Recognition of a mixed-charge surface on dTDP-4-dehydrorhamnose 3,5-epimerase

A surface that mixes acids, bases and nonpolar groups poses an awkward chemical problem. Its charged and polar groups give up water when a partner arrives and need compensation, while the nonpolar patches between them need a close fit. Such a site, built from helices and loops, was presented by dTDP-4-dehydrorhamnose 3,5-epimerase from Spirochaetales, and the binder was an antibody Fv. All structures and binding effects described here came from computed models of the complex, and none was measured.

The target sequence, possibly one domain of the enzyme: MPFTFTPGPLAGLVLIEPRRFPDGRGWFQEGYKRSDFVQAGIRENFVQDNLSRSSKGTLRGLHFQKGASAQGKLVSVLAGAVWDVAVDIRPDSPTKGQWFGVELTADLPRLFYIPPGFAHGFVALQDDTLYNYKCTAEYHKASEGGIVWNDLTLAIKWPLTEVQVSDKDGVLPTWKEFWS

The starting design: VH: DVQLQESGPSLVKPSQTLSLTCSVTGDFDDDAIWSWIRKFPGNRLEYMGYVLSDGKTKYNPSLKSRISITRDTSKNQYYLDLNSVTTEDTATYYCANLSNGYWGQGTLVTVSA VL: DIVLTQSPATLSVTPGNSVSLSCRASQSIENQLHWYQQKSHESPRLLIKFASQRISGIPSRFSGSGSGTDFTLSINSVETEDFGMYFCQQRYGMPFTFGGGTKLEIK

Folding the sequences together gives this model.
Amino acid sequence: MPFTFTPGPLAGLVLIEPRRFPDGRGWFQEGYKRSDFVQAGIRENFVQDNLSRSSKGTLRGLHFQKGASAQGKLVSVLAGAVWDVAVDIRPDSPTKGQWFGVELTADLPRLFYIPPGFAHGFVALQDDTLYNYKCTAEYHKASEGGIVWNDLTLAIKWPLTEVQVSDKDGVLPTWKEFWS
Amino acid sequence: DVQLQESGPSLVKPSQTLSLTCSVTGDFDDDAIWSWIRKFPGNRLEYMGYVLSDGKTKYNPSLKSRISITRDTSKNQYYLDLNSVTTEDTATYYCANLSNGYWGQGTLVTVSA
Amino acid sequence: DIVLTQSPATLSVTPGNSVSLSCRASQSIENQLHWYQQKSHESPRLLIKFASQRISGIPSRFSGSGSGTDFTLSINSVETEDFGMYFCQQRYGMPFTFGGGTKLEIK
């Protein structure tokens, strides 16, 4: 069993534990295998991979794409650690406006699947954090949307108080502005 | 490096529209927020608002009915229009790129009859 | 609006001495506080971002600290070129706001 799939607390979120095979030189693991993911209900094709390197406290998000370019995302950490957050922005969801955060580290292998309909962000918990996510749709600038990281309605509990946010991410709409 | 420079009239009559141009030279960051800030006599600074490269704006609520910030990316310029000015709008006006902390030199605009 | 209160309004110092400038926010702004210097006849210059991160090219005698509501800009061994106005600015929420400034002048 190369992957264990566990439903997250908000419908559609999935935590995924890959099996890691250690030997005297290190370890091997499968990072993604379509047949296992399809059998677990993750049937979308991943068409773009994004990589970033971040210093401790770097906060990116909360991001999504609208309409036909809406993205599902499969998140992994290749070095370091993050606190990874998904916010339910589905209009008719019973959990609309709720969020889930999870720690992802390179040393305890776990992937996080976020379906379309969630806003997504993370904060790097360590310097030199290498972060990867696979997307089910390509980047489409005209479809970009977001919600500001420090929104008072969402009240996300970030585990760091010293964070660095890009200027663009710092001026994303509030939850109230997004729905108005 | 990025350089910003304000241009426009130094004297405007009450009830008219104050119009300023910010010219940007150097490496242009399309993801920056392009701001207008003014400094009143007595050293009080007021953030007026911004325009993003995609044209989205957000204004200080105290100015919302009077302010318009627009951009022309083909000319590397963005603009401030402030309607219905009074003598209380007399200030030094700065354009600024908040991402890197670069401000223009500032231009003093006096509103008087 | 988030109000930033700077104190003192004026600070007289002999070059070589160290000073601390205070900025207090009317609500928590976490670390989303920035410091500017404006010398006579110059535009503002960003010194510190995110409360404590010195901008490249700013001398190491400048440092920032604090989070939540109480913030400090420290200048260790003030030099003659440091005299001028100092402003704090929050970017926690729109409208962004500035403090009223502290004038640093020669004693």
């Amino acid at each position: 069993m190369p992957f264990t799939f566990t439903p997250g607390p908000l419908a559609g979120l999935v935590l995924i534990e890959p099996r890691r095979f250690p030997d005297g030189r290190g370890w091997f693991q499968e990072g993604y295998k379509r047949s296992d993911f399809v059998q677990a209900g993750i049937r979308e094709n991943f068409v773009q991979d994004n990589l970033s390197r971040s210093s401790k406290g770097t906060l990116r998000g909360l991001h999504f794409q609208k309409g036909a370019s809406a993205q599902g995302k499969l998140v992994s950490v290749l070095a370091g650690a993050v606190w990874d957050v998904a916010v339910d922005i589905r209009p008719d969801s019973p959990t609309k406006g709720q969020w889930f955060g999870v720690e992802l580290t390179a040393d305890l292998p776990r992937l996080f699947y976020i379906p379309p309909g969630f806003a997504h962000g993370f904060v790097a918990l360590q310097d030199d954090t290498l972060y990867n996510y696979k997307c089910t749709a390509e980047y489409h600038k005209a479809s970009e949307g977001g919600i500001v990281w420090n929104d008072l309605t969402l009240a996300i509990k970030w585990p760091l108080t010293e964070v660095q946010v890009s200027d663009k991410d710092g001026v994303l709409p509030t939850w109230k502005e997004f729905w108005s | 490096d990025v350089q910003l420079q304000e241009s426009g009239p130094s004297l405007v009559k009450p009830s008219q529209t104050l119009s300023l141009t910010c010219s940007v030279t150097g490496d242009f960051d399309d993801d920056a927020i392009w701001s207008w800030i003014r400094k009143f006599p007595g050293n009080r600074l007021e953030y007026m608002g911004y325009v993003l490269s995609d044209g989205k704006t957000k204004y200080n609520p105290s100015l919302k009915s009077r302010i318009s910030i627009t951009r022309d990316t083909s000319k590397n310029q963005y603009y401030l229009d402030l309607n219905s000015v009074t003598t209380e709008d007399t200030a030094t006006y700065y354009c600024a790129n908040l991402s890197n902390g670069y401000w223009g030199q500032g231009t003093l605009v006096t509103v008087s009859a | 609006d988030i109000v930033l209160t700077q104190s003192p309004a004026t600070l007289s110092v002999t070059p070589g001495n160290s000073v601390s400038l205070s900025c207090r926010a009317s609500q928590s702004i976490e670390n989303q506080l920035h410091w500017y210097q404006q010398k006579s006849h110059e535009s503002p210059r960003l010194l510190i971002k995110f409360a404590s991160q010195r901008i490249s090219g700013i001398p190491s005698r400048f440092s920032g600290s604090g989070s939540g509501t109480d913030f400090t800009l420290s200048i260790n061994s003030v030099e003659t070129e440091d005299f001028g106005m100092y402003f704090c600015q929050q970017r926690y929420g729109m409208p962004f706001t500035f403090g009223g400034g502290t004038k640093l002048e020669i004693k």

Binder residues carry the prefix H: or L: for the heavy or light chain, and target residues carry none. Numbering runs sequentially along each chain and follows no antibody convention.

In the starting model, the heavy chain faced mainly the helical residues D167, K168, V171 and E177. The light chain covered the loop residues W149, N150 and E162 to V165, and also reached D167 and V171. Each trial was made on the best design so far and compared with it.

Trial 1. The swaps H:D31E, H:S99A, L:F50E and L:R91Q were together predicted to be severely damaging. H:D31 in CDR-H1 had formed a salt bridge with K168, and L:F50 in CDR-L2 had lain against Q164 and V165. H:S99 in CDR-H3 had hydrogen-bonded to D167, which also paired with L:R91 in CDR-L3. The variant gave no reliable binding geometry. Removing a hydroxyl and a positive charge from around D167, while replacing an aromatic ring with an acid, could all have contributed, but no individual swap could be blamed. The starting design was retained.

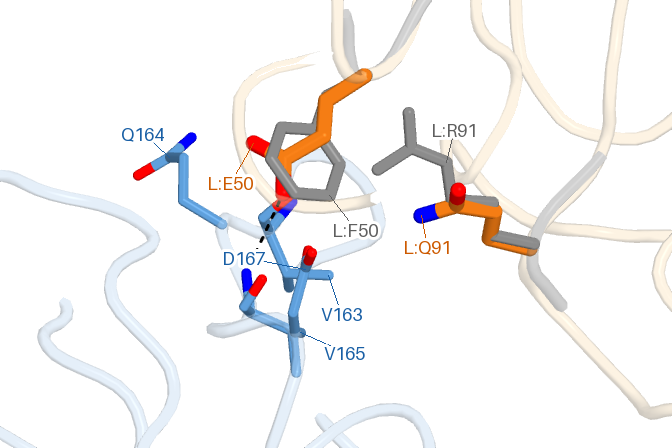
L:F50E and L:R91Q beside V163, Q164, V165 and D167, with old side chains in gray, new ones in orange and target residues in blue. Only one of the repeated predictions is pictured each time, with dashes for its possible hydrogen bonds; only those that persist from model to model count as bonds in the text.

Trial 2. With L:F96Y alone, predicted affinity was far lower. The phenylalanine, in CDR-L3, had rested against V171, whereas the tyrosine variant could not be placed on the target with confidence. Tyrosine differs only by a hydroxyl at the tip of the ring. A reasonable inference was that this nonpolar spot offered the hydroxyl too little room or no hydrogen-bonding partner. The swap was dropped.

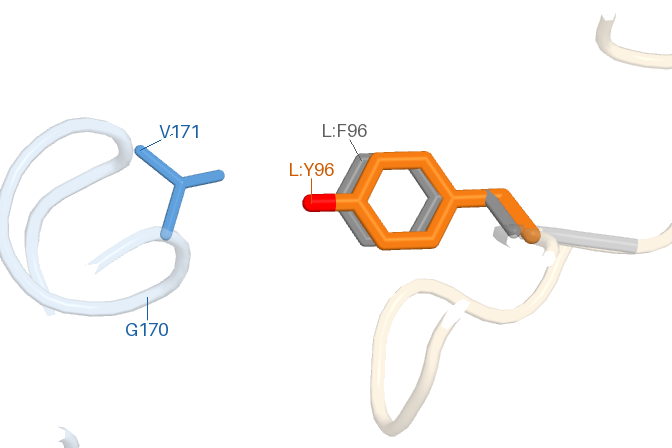
L:F96Y near G170 and V171.

Trial 3. Combining H:K58R, H:S99H, L:Q32V and L:F96Y also gave a much lower predicted affinity. The original residues had supplied a salt bridge from H:K58 in CDR-H2 to E177, hydrogen bonding from H:S99 to D167, and close contact from L:Q32 in CDR-L1 to W149 and from L:F96 to V171. No dependable complex emerged. Because L:F96Y had been enough to produce such a result, the trial said little about the other three swaps, and none was kept.

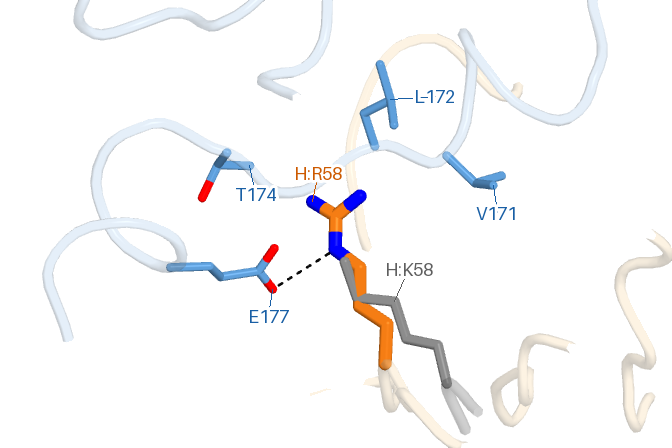
H:K58R with V171, L172, T174 and E177.

Trial 4. H:I33A was predicted to be tolerated, with no clear gain or loss. The isoleucine in CDR-H1 had fitted against both D167 and V171. Alanine gave up that packing but made a hydrogen bond to D167 through its main chain. Nearby, H:D31 lost its packing and salt bridge with K168 and formed a backbone-to-backbone hydrogen bond with it instead. The loop appeared to have traded side-chain interactions for main-chain ones of similar worth. The starting design remained the best design so far.

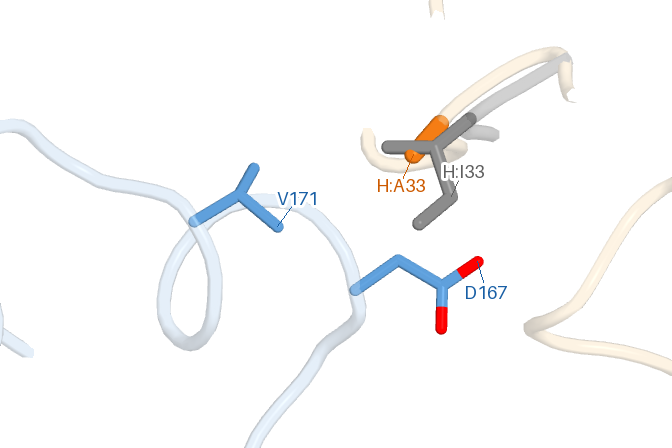
H:I33A next to D167 and V171.

Trial 5. Predicted affinity was lower after H:D31Y. Aspartate had lain against K168 and paired with its positive charge, while tyrosine made no lasting contact with the target. An aromatic ring can in principle associate with a lysine, but the model showed no such arrangement. The likely cost was a salt bridge lost with nothing in exchange, and the aspartate stayed.

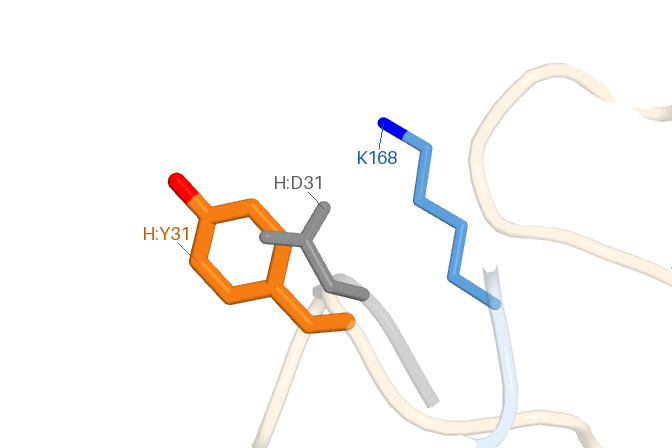
H:D31Y beside K168.

Trial 6. The swap H:I33R was predicted to be highly damaging. In place of the isoleucine's snug contact with D167 and V171, there was no credible model of the bound state. On charge alone, arginine might have seemed a good partner for D167. Since the much smaller alanine had been accepted here, the long side chain probably lacked the space to make such a pair. It was not carried forward.

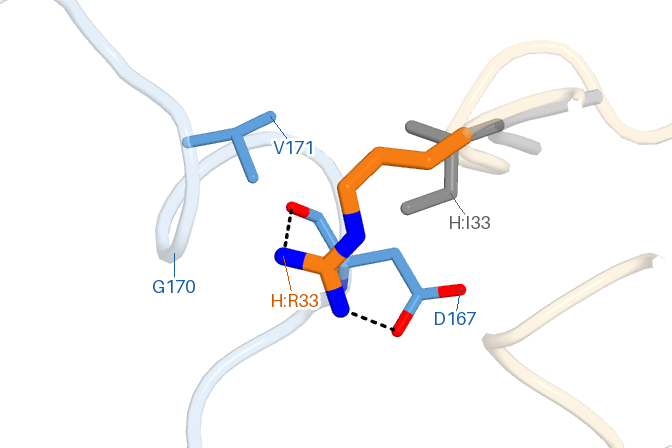
H:I33R among D167, G170 and V171.

Trial 7. H:S99K left predicted affinity essentially unchanged. Serine had touched D167 and hydrogen-bonded to it through both side chain and backbone. Lysine kept only the backbone bond and formed no salt bridge, and H:D31 no longer lay closely against K168. The serine hydroxyl therefore seemed dispensable, and placing a base near an acid did not guarantee an ion pair. The best design so far kept its serine.

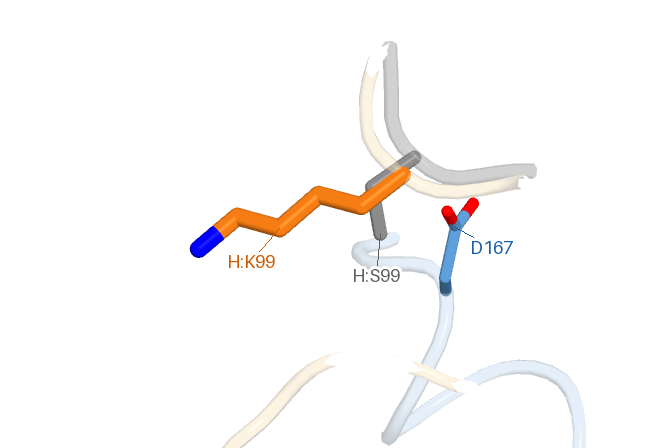
H:S99K beside D167.

Trial 8. L:I55L was predicted to be neutral. Neither isoleucine nor leucine at this CDR-L2 position made persistent contact with the target. An exchange between two hydrophobic isomers away from the interface would be expected to matter little, and the swap was not adopted at this stage.

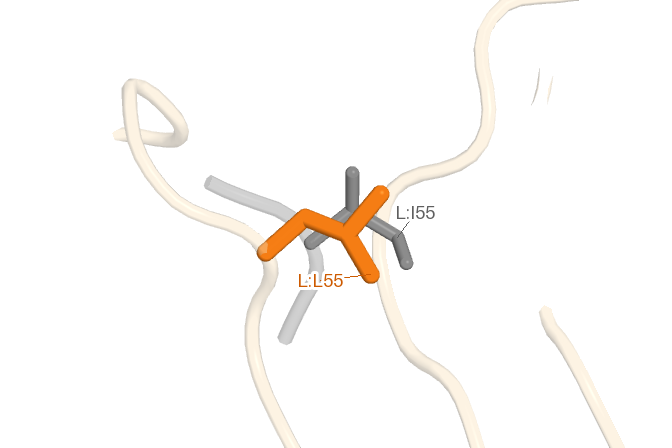
L:I55L, with no target residue close enough to be drawn.

Trial 9. The design bearing L:Y92T had a lower predicted affinity. The tyrosine in CDR-L3 had leaned on N150 and hydrogen-bonded to it through the binder's backbone. With threonine, both interactions disappeared. Threonine has the same main-chain groups, so its short, branched side chain may have shifted the loop or failed to hold it against N150. Tyrosine was retained.

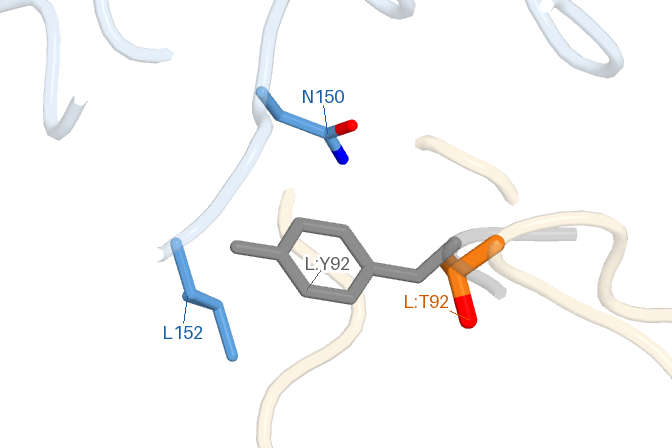
L:Y92T near N150 and L152.

Trial 10. H:I33V was predicted to be advantageous. Valine, shorter than isoleucine by a methylene group, stayed against D167 but no longer made steady contact with V171 in this model. No new interaction accounted for the gain. Taken with the neutral alanine and the damaging arginine, the result suggested a confined space in which a compact, branched side chain fitted best. This variant became the best design so far.

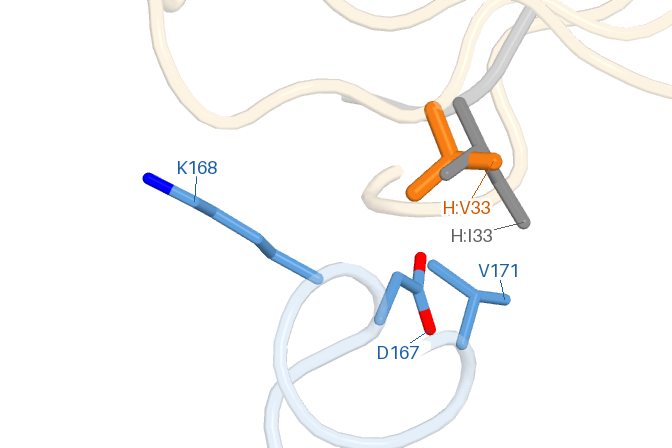
H:I33V with D167, K168 and V171.

Trial 11. On the new background, L:F96D was predicted to be damaging. The ring's contact with V171 vanished, and aspartate found no steady partner on the target. A carboxylate is costly to remove from water, and a valine side chain offers nothing in return. As with tyrosine, polarity seemed unwelcome at this position, so phenylalanine stayed.

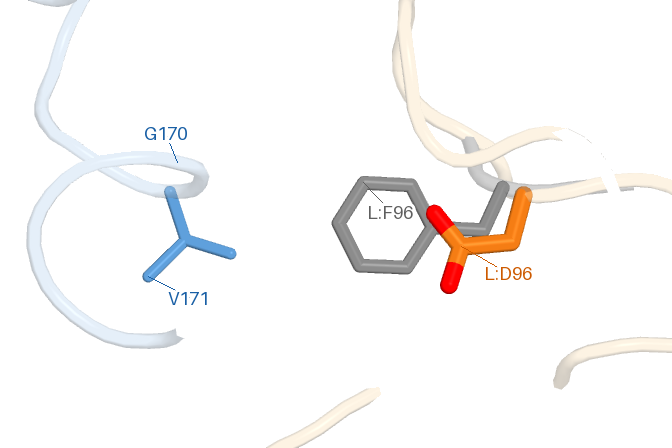
L:F96D near G170 and V171.

Trial 12. H:D31G lowered predicted affinity. Where aspartate had made close contact and a salt bridge with K168, glycine only grazed the lysine. A large aromatic residue and one with no side chain had now both fared worse here, which pointed to the missing carboxylate more than to size. The swap was discarded.

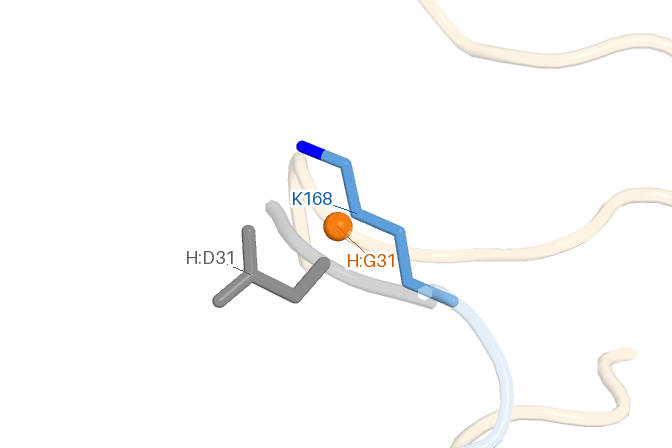
H:D31G beside K168.

Trial 13. The swap L:F96L was predicted to be tolerated, performing about as well as the best design so far. Leucine did not maintain the ring's contact with V171, so that contact was evidently not essential. Aspartate had lost it too, and at a cost. Across the three replacements, the simplest reading was that this position needed nonpolar character more than aromaticity. With no gain on offer, phenylalanine was kept.

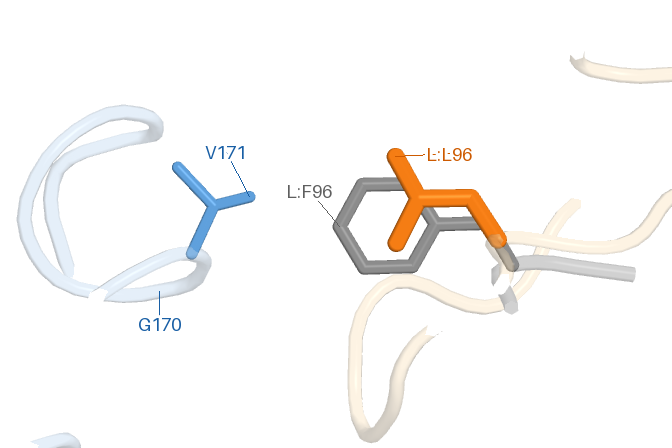
L:F96L near G170 and V171.

Trial 14. Predicted affinity was higher with L:E30Q. In the best design so far, this CDR-L1 glutamate had only brushed W149 and T161, whereas glutamine settled against both. The two side chains have nearly the same shape, so loss of the charge was the probable cause. A neutral amide is easier to desolvate beside a tryptophan and would escape any repulsion from the nearby E162. L:E30Q joined H:I33V in the best design so far.

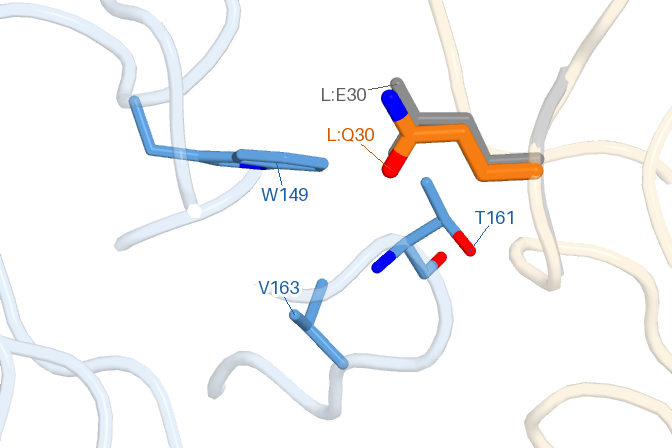
L:E30Q with W149, T161 and V163.

Trial 15. H:F28S made no appreciable difference to predicted affinity. This CDR-H1 position had no regular contact with the target as either phenylalanine or serine, which probably explained why so large a chemical change went unnoticed. The result did not show whether the ring mattered to the antibody's own stability. The swap was left out.

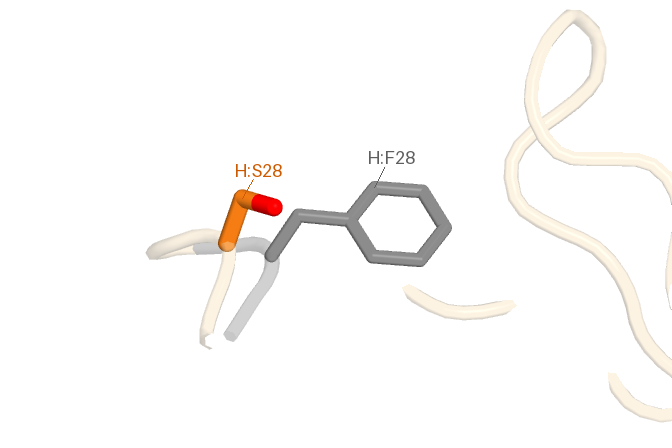
H:F28S, with no target residue near enough to be shown.

Trial 16. As a group, H:D30T, H:V33E, H:Y50I and L:Y92Q were predicted to be damaging. H:T30 lost the salt bridge that aspartate had made with K141. H:V33 had touched D167 and, in this background, V171; glutamate touched only D167, bringing like charges together. H:I50 in CDR-H2 still met V171 but lacked the tyrosine's hydrogen bond to its backbone. L:Q92 preserved the main-chain bond to N150 without the packing. Elsewhere, H:D31 left K168 to pair with K141, H:K58 came against V171, and L:Q30 hydrogen-bonded to the backbone of T161. These gains apparently fell short of the losses, although the cost could not be assigned to any one swap. All four were dropped.

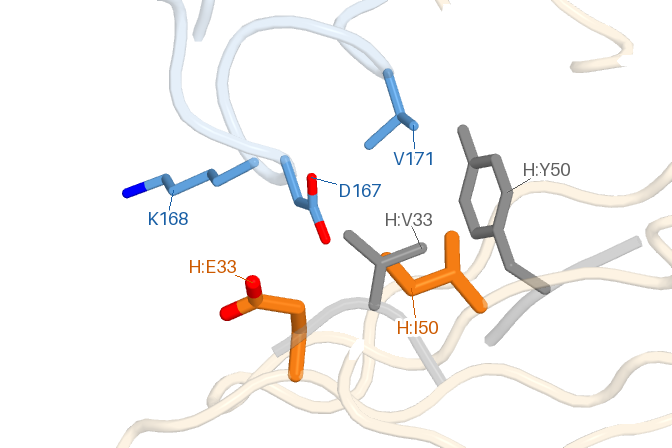
H:V33E and H:Y50I with D167, K168 and V171.

Trial 17. The combination of H:L98E, L:I55L, L:G93L and L:M94Q was predicted to be advantageous. In CDR-H3, a leucine that had skimmed D167 became a glutamate close to that acid, an arrangement that would ordinarily be repulsive. L:L55 stayed clear of the target, as it had when tested alone. In CDR-L3, two positions previously without steady contact came just within reach, L:L93 of N150 and L:Q94 of G170 and V171. These faint contacts did not explain the improvement, and no swap could be credited separately. All four were carried forward.

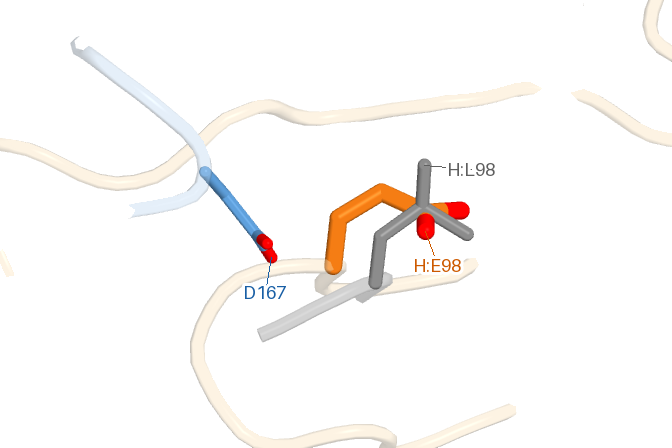
H:L98E beside D167.

The best design overall was that of trial 17, containing H:I33V, H:L98E, L:E30Q, L:I55L, L:G93L and L:M94Q. Its interface was modelled with confidence, and its predicted affinity was far higher than that of the starting design.

The final design: VH: DVQLQESGPSLVKPSQTLSLTCSVTGDFDDDAVWSWIRKFPGNRLEYMGYVLSDGKTKYNPSLKSRISITRDTSKNQYYLDLNSVTTEDTATYYCANESNGYWGQGTLVTVSA VL: DIVLTQSPATLSVTPGNSVSLSCRASQSIQNQLHWYQQKSHESPRLLIKFASQRLSGIPSRFSGSGSGTDFTLSINSVETEDFGMYFCQQRYLQPFTFGGGTKLEIK

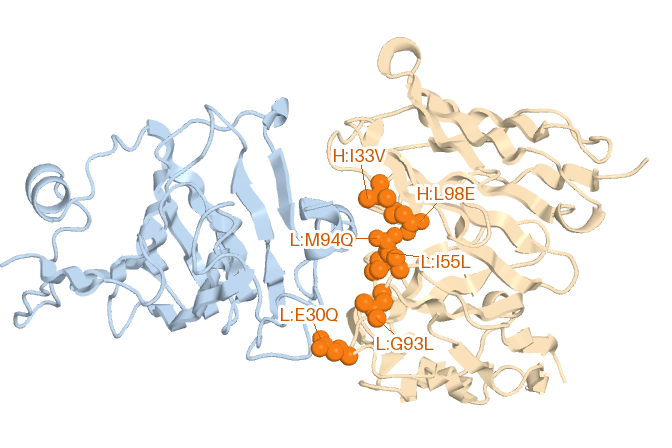
The whole final complex, with the target in pale blue, the binder in pale orange and side chains that differ from the start as orange spheres.

On the helical side of the site, the predictions favored an acid at H:31 to meet K168 and a compact nonpolar residue, best of all valine, at H:33 against D167. Beside V171 they favored a hydrophobic side chain at L:96, either phenylalanine or leucine. The final model also paired H:D30 with K141 and H:K58 with E177, and set H:Y50 against V171 with a hydrogen bond to its backbone, though these positions were never varied alone.

On the loop side, the predictions favored a neutral amide at L:30 near W149 and T161, and tyrosine at L:92 against W149 and N150. L:N31 and L:Q32 hydrogen-bonded to the backbone of V163, L:F50 covered Q164 and V165, and L:Q53 hydrogen-bonded to Q164. The evidence for these four rested on the modelled contacts.

The changes to avoid, by the same predictions, were a hydroxyl or carboxylate at L:96, a long charged side chain at H:33, removal of the acid at H:31, and threonine at L:92. Like charges remained close together in the final model, H:E98 by D167 and H:K56 by K66, but neither pairing was shown to help. Overall, the models favored keeping a charge where it had a partner and using well-fitted, uncharged side chains against the nonpolar parts of the site.